Engineer: The target is a DUF1902 domain-containing protein from Enterobacterales.

Target sequence: MGVVITRIEAFVVNVIHDDMWIAECDELGLVTEAKTYDELTEKVWEIAPELYEINGLGDHSEVFRLKFVQEQSSDSRVAL

Starting antibody Fv: VH: QVQLQQSGAELVKPGASVKLSCKASGYSIILQILQWVKQRPGQGLEWIGEIIAVKDKVNYNQKFKGKATLTVDTSSSTAYMQLSSLTSEDSAVYYCANRAFAINYWGQGTTLTVSS VL: DVVMTQTPLSLPVSLGDQASISCRSSQSLVDSNGNTQLHWYLQKPGQSPKLLIYKASNLQSGVPDRFSGSGSGTDFTLKISRVEAEDLGVYFCSQYLQKTITFGGGTKLEIK

Predicted structure:
């Protein structure tokens, strides 16, 4: 019987829009980009499990969570 | 898993330039954040800078601006550091390294000797 | 710039001794997410550095549990409960707080 390890704290994924949507997560060593926000989140979820294992944070049997954070100013809002 | 293979030792004359290479395997180089670090004999580690291929961005330690130039060729999966106007102070071991939550993977180092 | 100060510069030990290495930063290493950006590396003779401990207290995969890290804010300690021959080398602390990396001067762990 294996033990499923779930991290309590989510990894923070910072989202920036600068011509492309860019995601960064220092804790995972993740950086990627996409044309749309939806494509970006899909790429992040495709990459994050591999990085989790590669960087020694855990293995594929573990569950972890991501928190996507983006700040927008009232005078420079970005359409999703 | 992530492997960084650096080019061989270099012996160069003062005033010349040299281009050191770092070939990545095991994870796509465009998705990596690569560091360059200098270590002179009997001295500690000195951060030169980093290259973030996805963002087409290089962050330099101010001390190395004008000395070092960092590039990446994604088609060959190779990062490069060019050092210009070489002096004996540039004689050192140079590491490339992959950053995640820390510097998680290091290349084997390239020894550069600048000698007349 | 964040200044990292390590003590001692040299730490002679006998095999089986407990060892303790200190690292102090000129400013708090806690980032805006509450993470402590203090990391420890071991460089064995003739080798490149290897990550031992990340975010002050987390052991990297494959690192023996005789290693531990502690501290918060500006004062940090790496401990080895029972030194083995494979632990000899130079230990570096580092910070990575604001897209810059600064290393401590190193502590050489060596046989008496």
């Amino acid at each position: 019987m294996g033990v499923v390890i779930t991290r309590i704290e989510a990894f923070v994924v910072n989202v920036i829009h600068d011509d492309m949507w860019i995601a960064e997560c220092d804790e995972l060593g993740l950086v990627t980009e996409a044309k749309t926000y939806d494509e970006l989140t899909e790429k992040v979820w495709e990459i994050a499990p591999e990085l989790y294992e590669i960087n020694g944070l855990g293995d594929h049997s573990e569950v972890f969570r991501l928190k996507f954070v983006q700040e927008q100013s009232s005078d420079s809002r970005v359409a999703l | 898993q992530v492997q960084l293979q650096q080019s061989g030792a270099e012996l160069v004359k003062p005033g010349a330039s040299v281009k050191l290479s770092c070939k990545a395997s095991g994870y796509s180089i465009i998705l990596q954040i690569l560091q360059w670090v200098k270590q002179r004999p009997g001295q500690g580690l000195e951060w030169i800078g980093e290259i973030i291929a996805v963002k087409d961005k290089v962050n330099y330690n101010q001390k190395f601006k004008g000395k070092a130039t960092l590039t990446v060729d994604t088609s060959s999966s190779t990062a490069y550091m060019q050092l210009s106007s070489l002096t004996s102070e540039d004689s050192a071991v140079y590491y490339c390294a992959n950053r995640a939550f820390a510097i998680n993977y290091w290349g084997q180092g390239t020894t550069l000797t600048v000698s007349s | 710039d964040v200044v990292m100060t390590q003590t001692p510069l040299s730490l002679p030990v006998s095999l089986g001794d407990q060892a303790s290495i200190s690292c102090r930063s000129s400013q708090s290493l806690v980032d805006s997410n509450g993470n402590t950006q203090l990391h420890w590396y071991l460089q064995k003779p003739g080798q490149s550095p290897k990550l031992l401990i990340y975010k002050a207290s987390n052991l990297q995969s494959g690192v023996p549990d005789r290693f531990s890290g502690s501290g918060s804010g500006t004062d940090f300690t790496l401990k080895i409960s029972r030194v083995e021959a494979e632990d000899l080398g130079v230990y570096f602390c580092s910070q990575y707080l604001q897209k810059t990396i600064t290393f401590g001067g190193g502590t050489k762990l060596e046989i008496k």

Analyst: Every structure and every effect on binding here comes from computation, not from measurement.

Engineer: With each chain numbered sequentially, the first candidate has S28T and I29S in the heavy chain (HC). What happens?

Analyst: Predicted affinity increases. In CDR-H1, HC I29 has no stable contact, whereas serine hydrogen bonds to target E50 and lies against E50 and L51 on a helix. Nearby, HC Y27 loses target L51, but HC I30 gains target I54, HC I33 gains target G29, and HC N98 hydrogen bonds to target N55. A small polar residue may seat the loop better. HC 28 makes no lasting contact either way, though its share cannot be separated. Both edits enter the parent sequence.

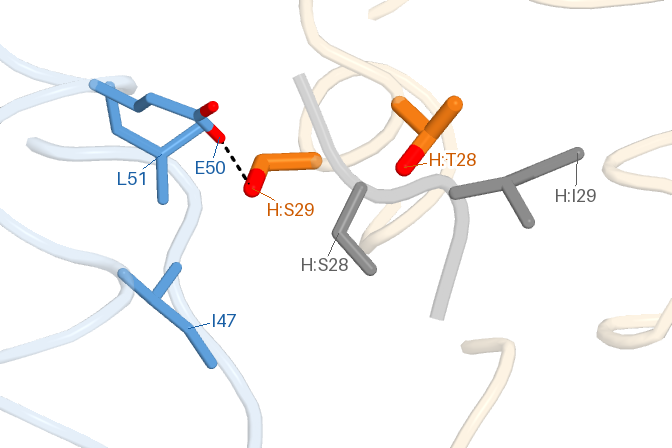
HC I29S and S28T near target I47, E50 and L51, with the old binder laid onto the new pose, old side chains gray, new ones orange and target residues blue. Here and below, any dashes link polar atoms that lie close in one sampled model; only those that persist from model to model count as bonds in the text.

Engineer: What about HC K55I with I101F in the light chain (LC)?

Analyst: Predicted affinity is about the same, so the parent sequence stays. In CDR-H2, HC 55 gives up its salt bridge to target E24, keeps V31 and adds packing against E33. LC K99 picks up a bridge to target E24, which may compensate, while HC I30 and V54 lose some packing. LC 101, in CDR-L3, has no stable contact in either form.

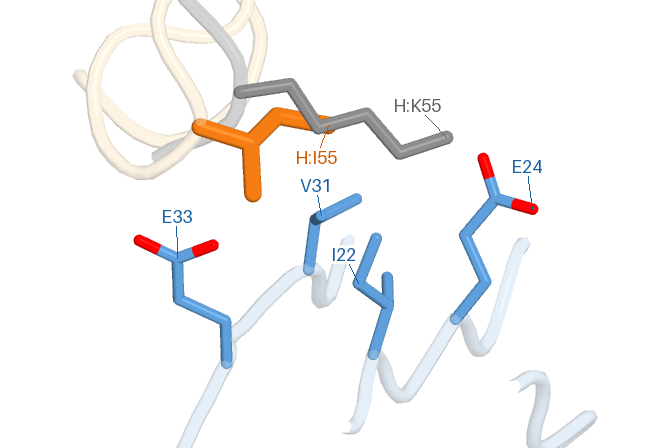
HC K55I beside target I22, E24, V31 and E33.

Engineer: And HC F101L alone?

Analyst: That candidate ranks far lower and is dropped. HC F101, in CDR-H3, forms a backbone-to-backbone hydrogen bond with target D26 and rests against E27 and L57. Leucine is also hydrophobic, but may fit less well than the flat ring. The candidate cannot be placed reliably on the target, so its contacts are unknown.

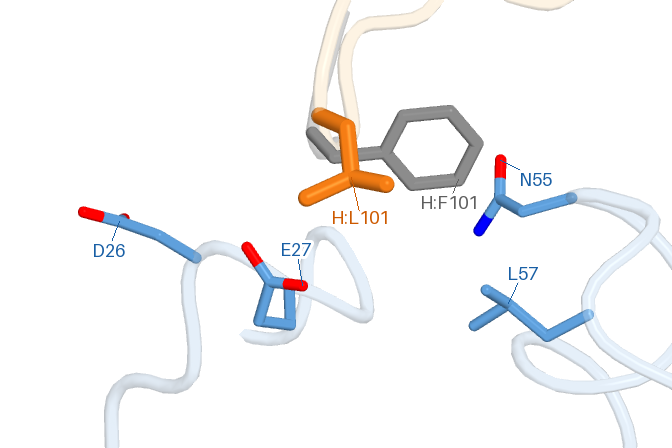
HC F101L laid onto the earlier pose, near target D26, E27, N55 and L57.

Engineer: How do HC I30K and F101Y fare together?

Analyst: They are predicted to bind far worse, and neither is kept. The first puts a charge where HC I30 meets the hydrophobic target I54. The second adds a hydroxyl to the ring beside target E27 and L57. Either could disturb the packing, but no dependable pose emerges to show how.

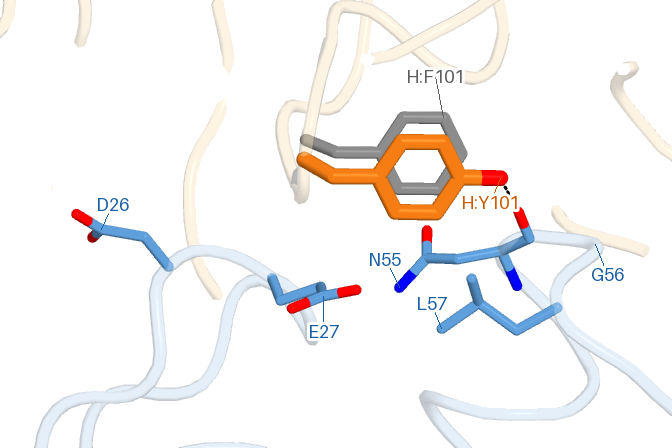
HC F101Y near target D26, E27, N55 and L57.

Engineer: What does HC A100I do?

Analyst: Predicted affinity decreases sharply, so alanine stays. HC A100 sits against target L28 and N55, right next to the backbone hydrogen bond of HC F101. The isoleucine candidate has no trustworthy pose. A plausible reading is that a branched side chain is hard to accommodate where CDR-H3 comes so close.

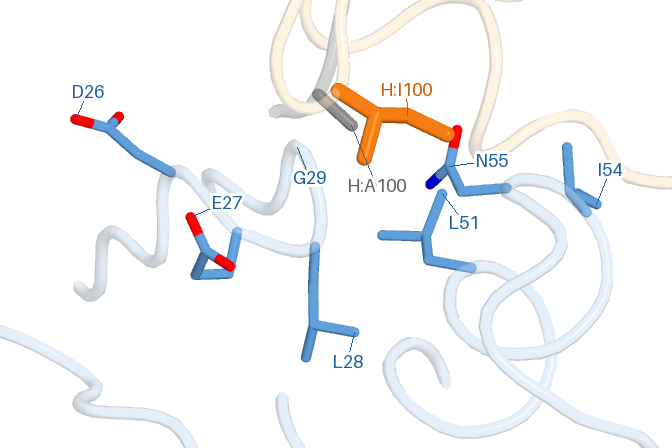
HC A100I laid onto the earlier pose, among target D26, L28, G29 and N55.

Engineer: Suppose the edits are HC S29L, K55R and A100P.

Analyst: They are predicted to destabilize the complex greatly and are discarded. HC L29 packs against target I47 and L51 but cannot make serine's hydrogen bond to E50. HC R55 keeps the positive charge, yet leaves target E24 and V31 for I22. HC P100 loses alanine's contacts, and HC F101 loses its bond to target D26, perhaps because proline constrains the neighboring backbone. The blame cannot be assigned to one edit.

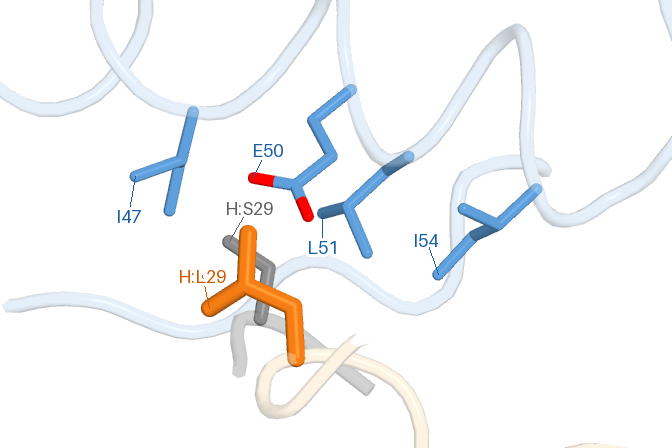
HC S29L beside target I47, E50, L51 and I54.

Engineer: What comes of HC S29R, I30W and N104S?

Analyst: Predicted affinity is far lower, and the parent sequence stands. There, HC S29 hydrogen bonds to target E50, HC I30 touches target I54, and HC N104 hydrogen bonds to target N55. Arginine and tryptophan may crowd the helix, and serine may be too short to replace asparagine. The pose is too uncertain to check either idea.

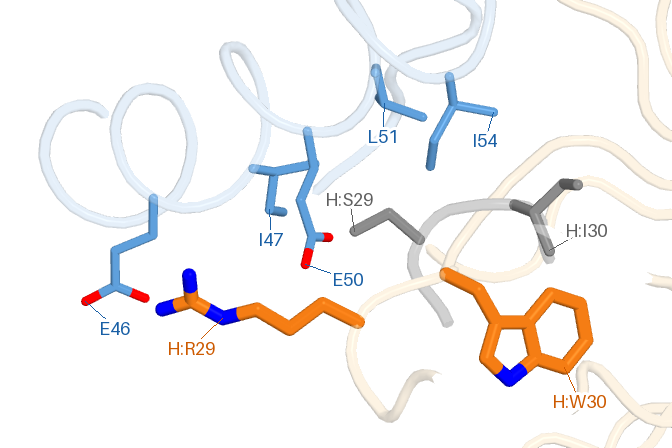
HC S29R and I30W laid onto the earlier pose, near target I47, E50, L51 and I54.

Engineer: How about HC Y105N?

Analyst: Predicted affinity is much higher, and the edit joins the parent sequence. At the end of CDR-H3, tyrosine both packs against target I54 and hydrogen bonds to its backbone. Asparagine keeps the bond without the packing, and HC V2 also loses touch with target I54. Lost contacts do not explain such a gain, though a compact amide may make the bond with less crowding than a ring.

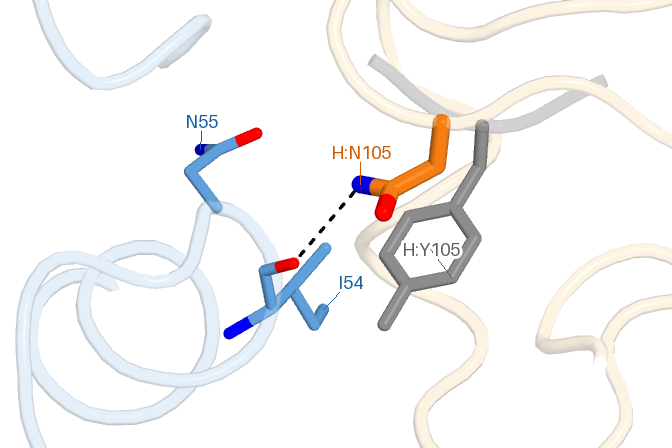
HC Y105N beside target I54 and N55.

Engineer: What follows from HC Y27T, I30T and N104F?

Analyst: This candidate ranks far lower and is set aside. HC 27 trades aromatic packing against target E50 and I54 for a hydrogen bond to E50, and HC T30 only grazes target I54. HC F104 lies against target N55 and L57 but cannot hydrogen bond to N55 as asparagine does, and HC N105 loses its bond too. Together, the edits seem to put polar groups where packing is useful and a ring where a polar partner is useful.

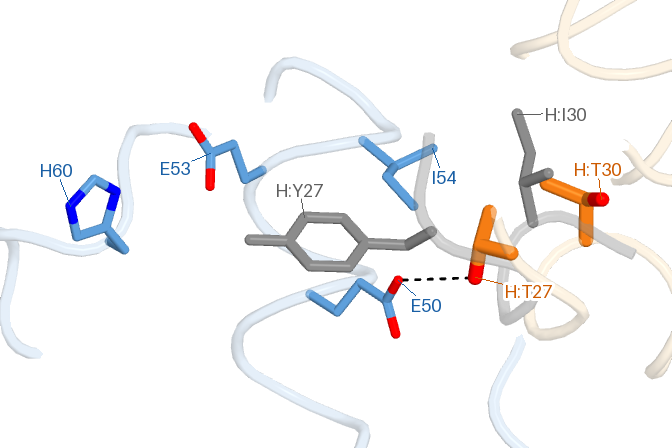
HC Y27T and I30T near target E50, E53, I54 and H60.

Engineer: And the combination HC I30F, F101Y and N104F?

Analyst: It is predicted to bind much worse and is not retained. HC F30 still meets target I54. HC Y101 preserves the packing against target E27 and L57, while its backbone bond moves from E27, the partner in the current parent sequence, to D26. The clearest loss is again the hydrogen bond from HC 104 to target N55, a likely contributor although that edit is not isolated.

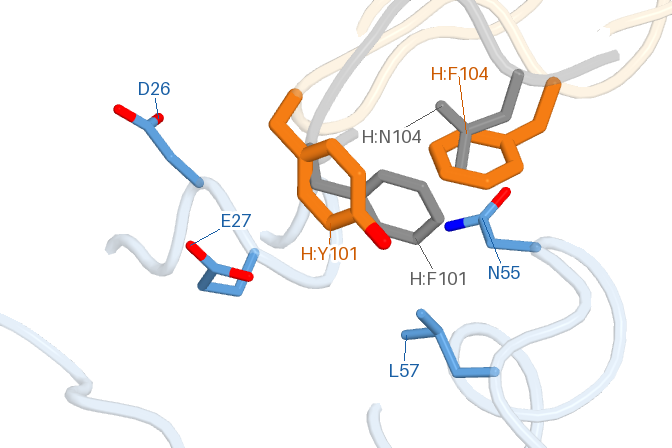
HC F101Y and N104F beside target D26, E27, N55 and L57.

Engineer: Where do HC Y27R, Q32V and K55Y lead?

Analyst: Predicted affinity decreases greatly, so none carries forward. HC R27 forms a salt bridge with target E50 but gives up tyrosine's packing on the helix. HC V32 cannot reproduce glutamine's hydrogen bond to the backbone of target V31. HC Y55 spreads along target V31, T32 and E33 without the E24 bridge. The pose also shifts, suggesting that the new contacts do not hold the loops as the old ones do.

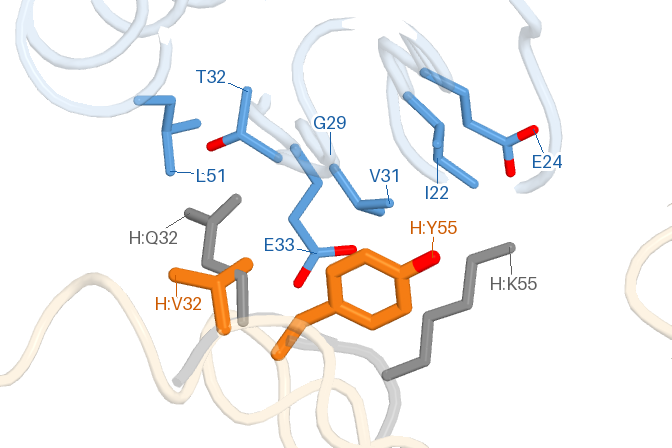
HC K55Y and Q32V near target E24, V31, T32 and E33.

Engineer: What is the effect of HC A53P, V54A and K55I?

Analyst: They are predicted to stabilize the complex, and all three enter the parent sequence. HC 53 has no stable contact before or after. HC V54 spans target V31, T32 and E33, whereas alanine touches only T32, and HC I55 covers target V31 and E33 at the cost of the E24 bridge. HC Y27 gains packing and a hydrogen bond with target E53, although CDR-H3 loses some packing and LC K55 loses its bridge to target E27. Since HC K55I also appears in a neutral candidate, the benefit may depend on proline and alanine reshaping CDR-H2.

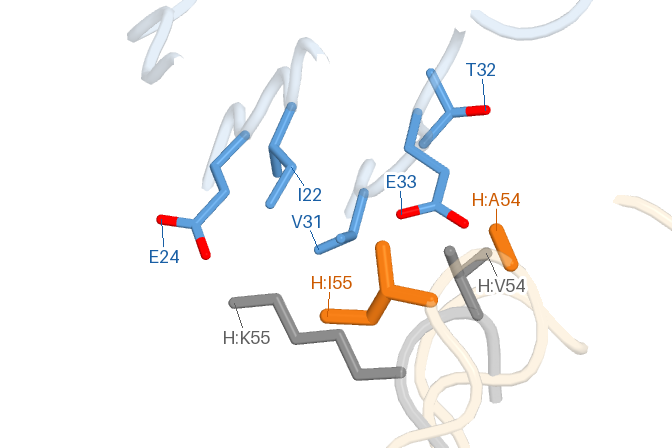
HC K55I and V54A beside target E24, V31, T32 and E33.

Engineer: How does HC S29T with LC S61T compare?

Analyst: It ranks about level, leaving the parent sequence unchanged. HC T29 retains a hydroxyl and the bond to target E50, and adds packing against I47. In CDR-L2, LC 61 goes from brushing target G56 to hydrogen bonding with its backbone, and HC R99 gains a bridge to target D26. The edits appear tolerated, but the contacts do not explain why nothing is gained.

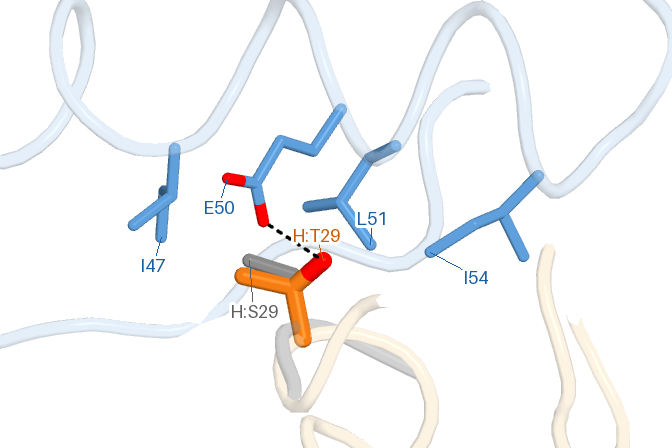
HC S29T near target I47, E50, L51 and I54.

Engineer: What happens with HC A54V and N105Y?

Analyst: Predicted affinity is much lower, and both reversions are rejected. HC 54 touches target T32 either way. HC Y105 keeps the backbone bond to target I54 and packs against it again, while HC Y27, I30 and Q32 lose packing against target E53, I54 and I47, respectively. Tyrosine may keep CDR-H1 from settling, which fits the earlier isolated edit at HC 105, though valine could contribute.

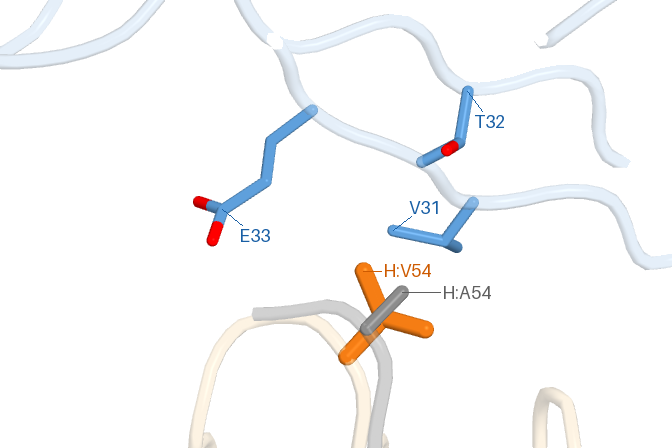
HC A54V beside target V31, T32 and E33.

Engineer: And HC I30P, I52S and F101G?

Analyst: That candidate is predicted to bind worse and is not adopted. HC P30 loses target I54, and HC S52 only skims target V31, where isoleucine packs. HC G101 keeps the backbone bond to target D26, which needs no side chain, but loses the packing against D26 and E27. New hydrogen bonds from HC T28 and S29 to target E50 may partly offset the missing hydrophobic surface.

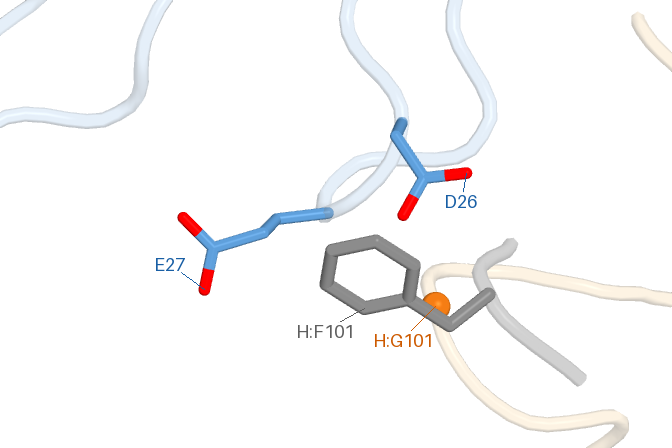
HC F101G beside target D26 and E27.

Engineer: What about HC A100I and F101Q with LC S61G?

Analyst: Predicted affinity decreases steeply, and the parent sequence is kept. HC A100 only lightly touches the target, while isoleucine presses against target L28, G29 and N55. HC Q101 contacts target E27 and hydrogen bonds to its backbone, but the D26 bond disappears. LC G61 loses a faint contact with target G56. Bulk at HC 100 may displace the loop, consistent with that edit's result alone.

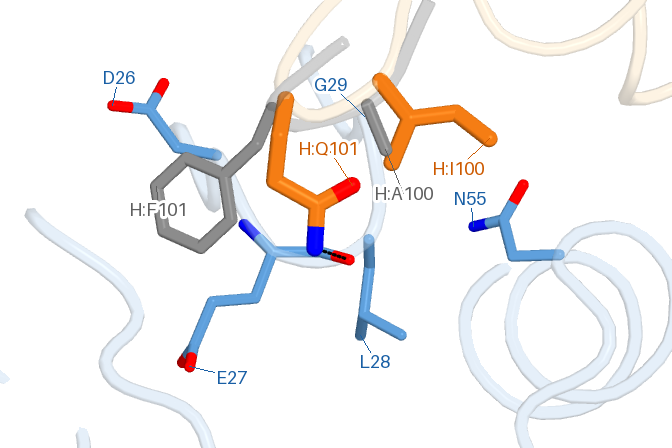
HC A100I and F101Q among target D26, E27, L28, G29 and N55.

Engineer: Which design is best overall?

Analyst: The one carrying HC S28T, I29S, A53P, V54A, K55I and Y105N. It ranks far higher than the start, and its interface is predicted with confidence.

Final sequence: VH: QVQLQQSGAELVKPGASVKLSCKASGYTSILQILQWVKQRPGQGLEWIGEIIPAIDKVNYNQKFKGKATLTVDTSSSTAYMQLSSLTSEDSAVYYCANRAFAINNWGQGTTLTVSS VL: DVVMTQTPLSLPVSLGDQASISCRSSQSLVDSNGNTQLHWYLQKPGQSPKLLIYKASNLQSGVPDRFSGSGSGTDFTLKISRVEAEDLGVYFCSQYLQKTITFGGGTKLEIK

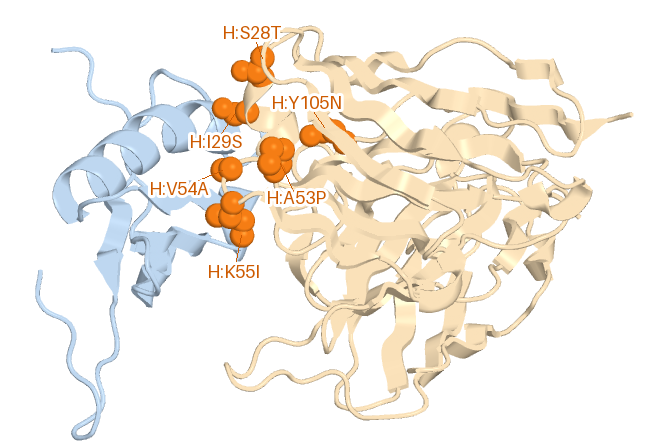
The whole final complex, with the target pale blue, the binder pale orange and side chains that differ from the start as orange spheres.

Engineer: So what does this target want from a binder?

Analyst: The predictions favor an interface carried mainly by the heavy chain. Along the target helix from I47 to I54, they favor an aromatic HC Y27, a small hydroxyl residue at HC 29 for target E50, and a hydrophobic HC I30. On the target strand from V31 to E33, they favor HC Q32 bonding to the backbone, with nonpolar cover from HC I33, I52 and the P53, A54, I55 combination.

In CDR-H3, they favor a small HC A100, phenylalanine at HC 101 against target D26 and E27, and asparagines at HC 98, 104 and 105 to hydrogen bond with target N55 and the I54 backbone. Single edits argue against isoleucine at HC 100, leucine at HC 101 and tyrosine at HC 105. Combined edits argue, less directly, against bulk at HC 29 and against replacing the amides at HC 32 and 104 with hydrophobic side chains.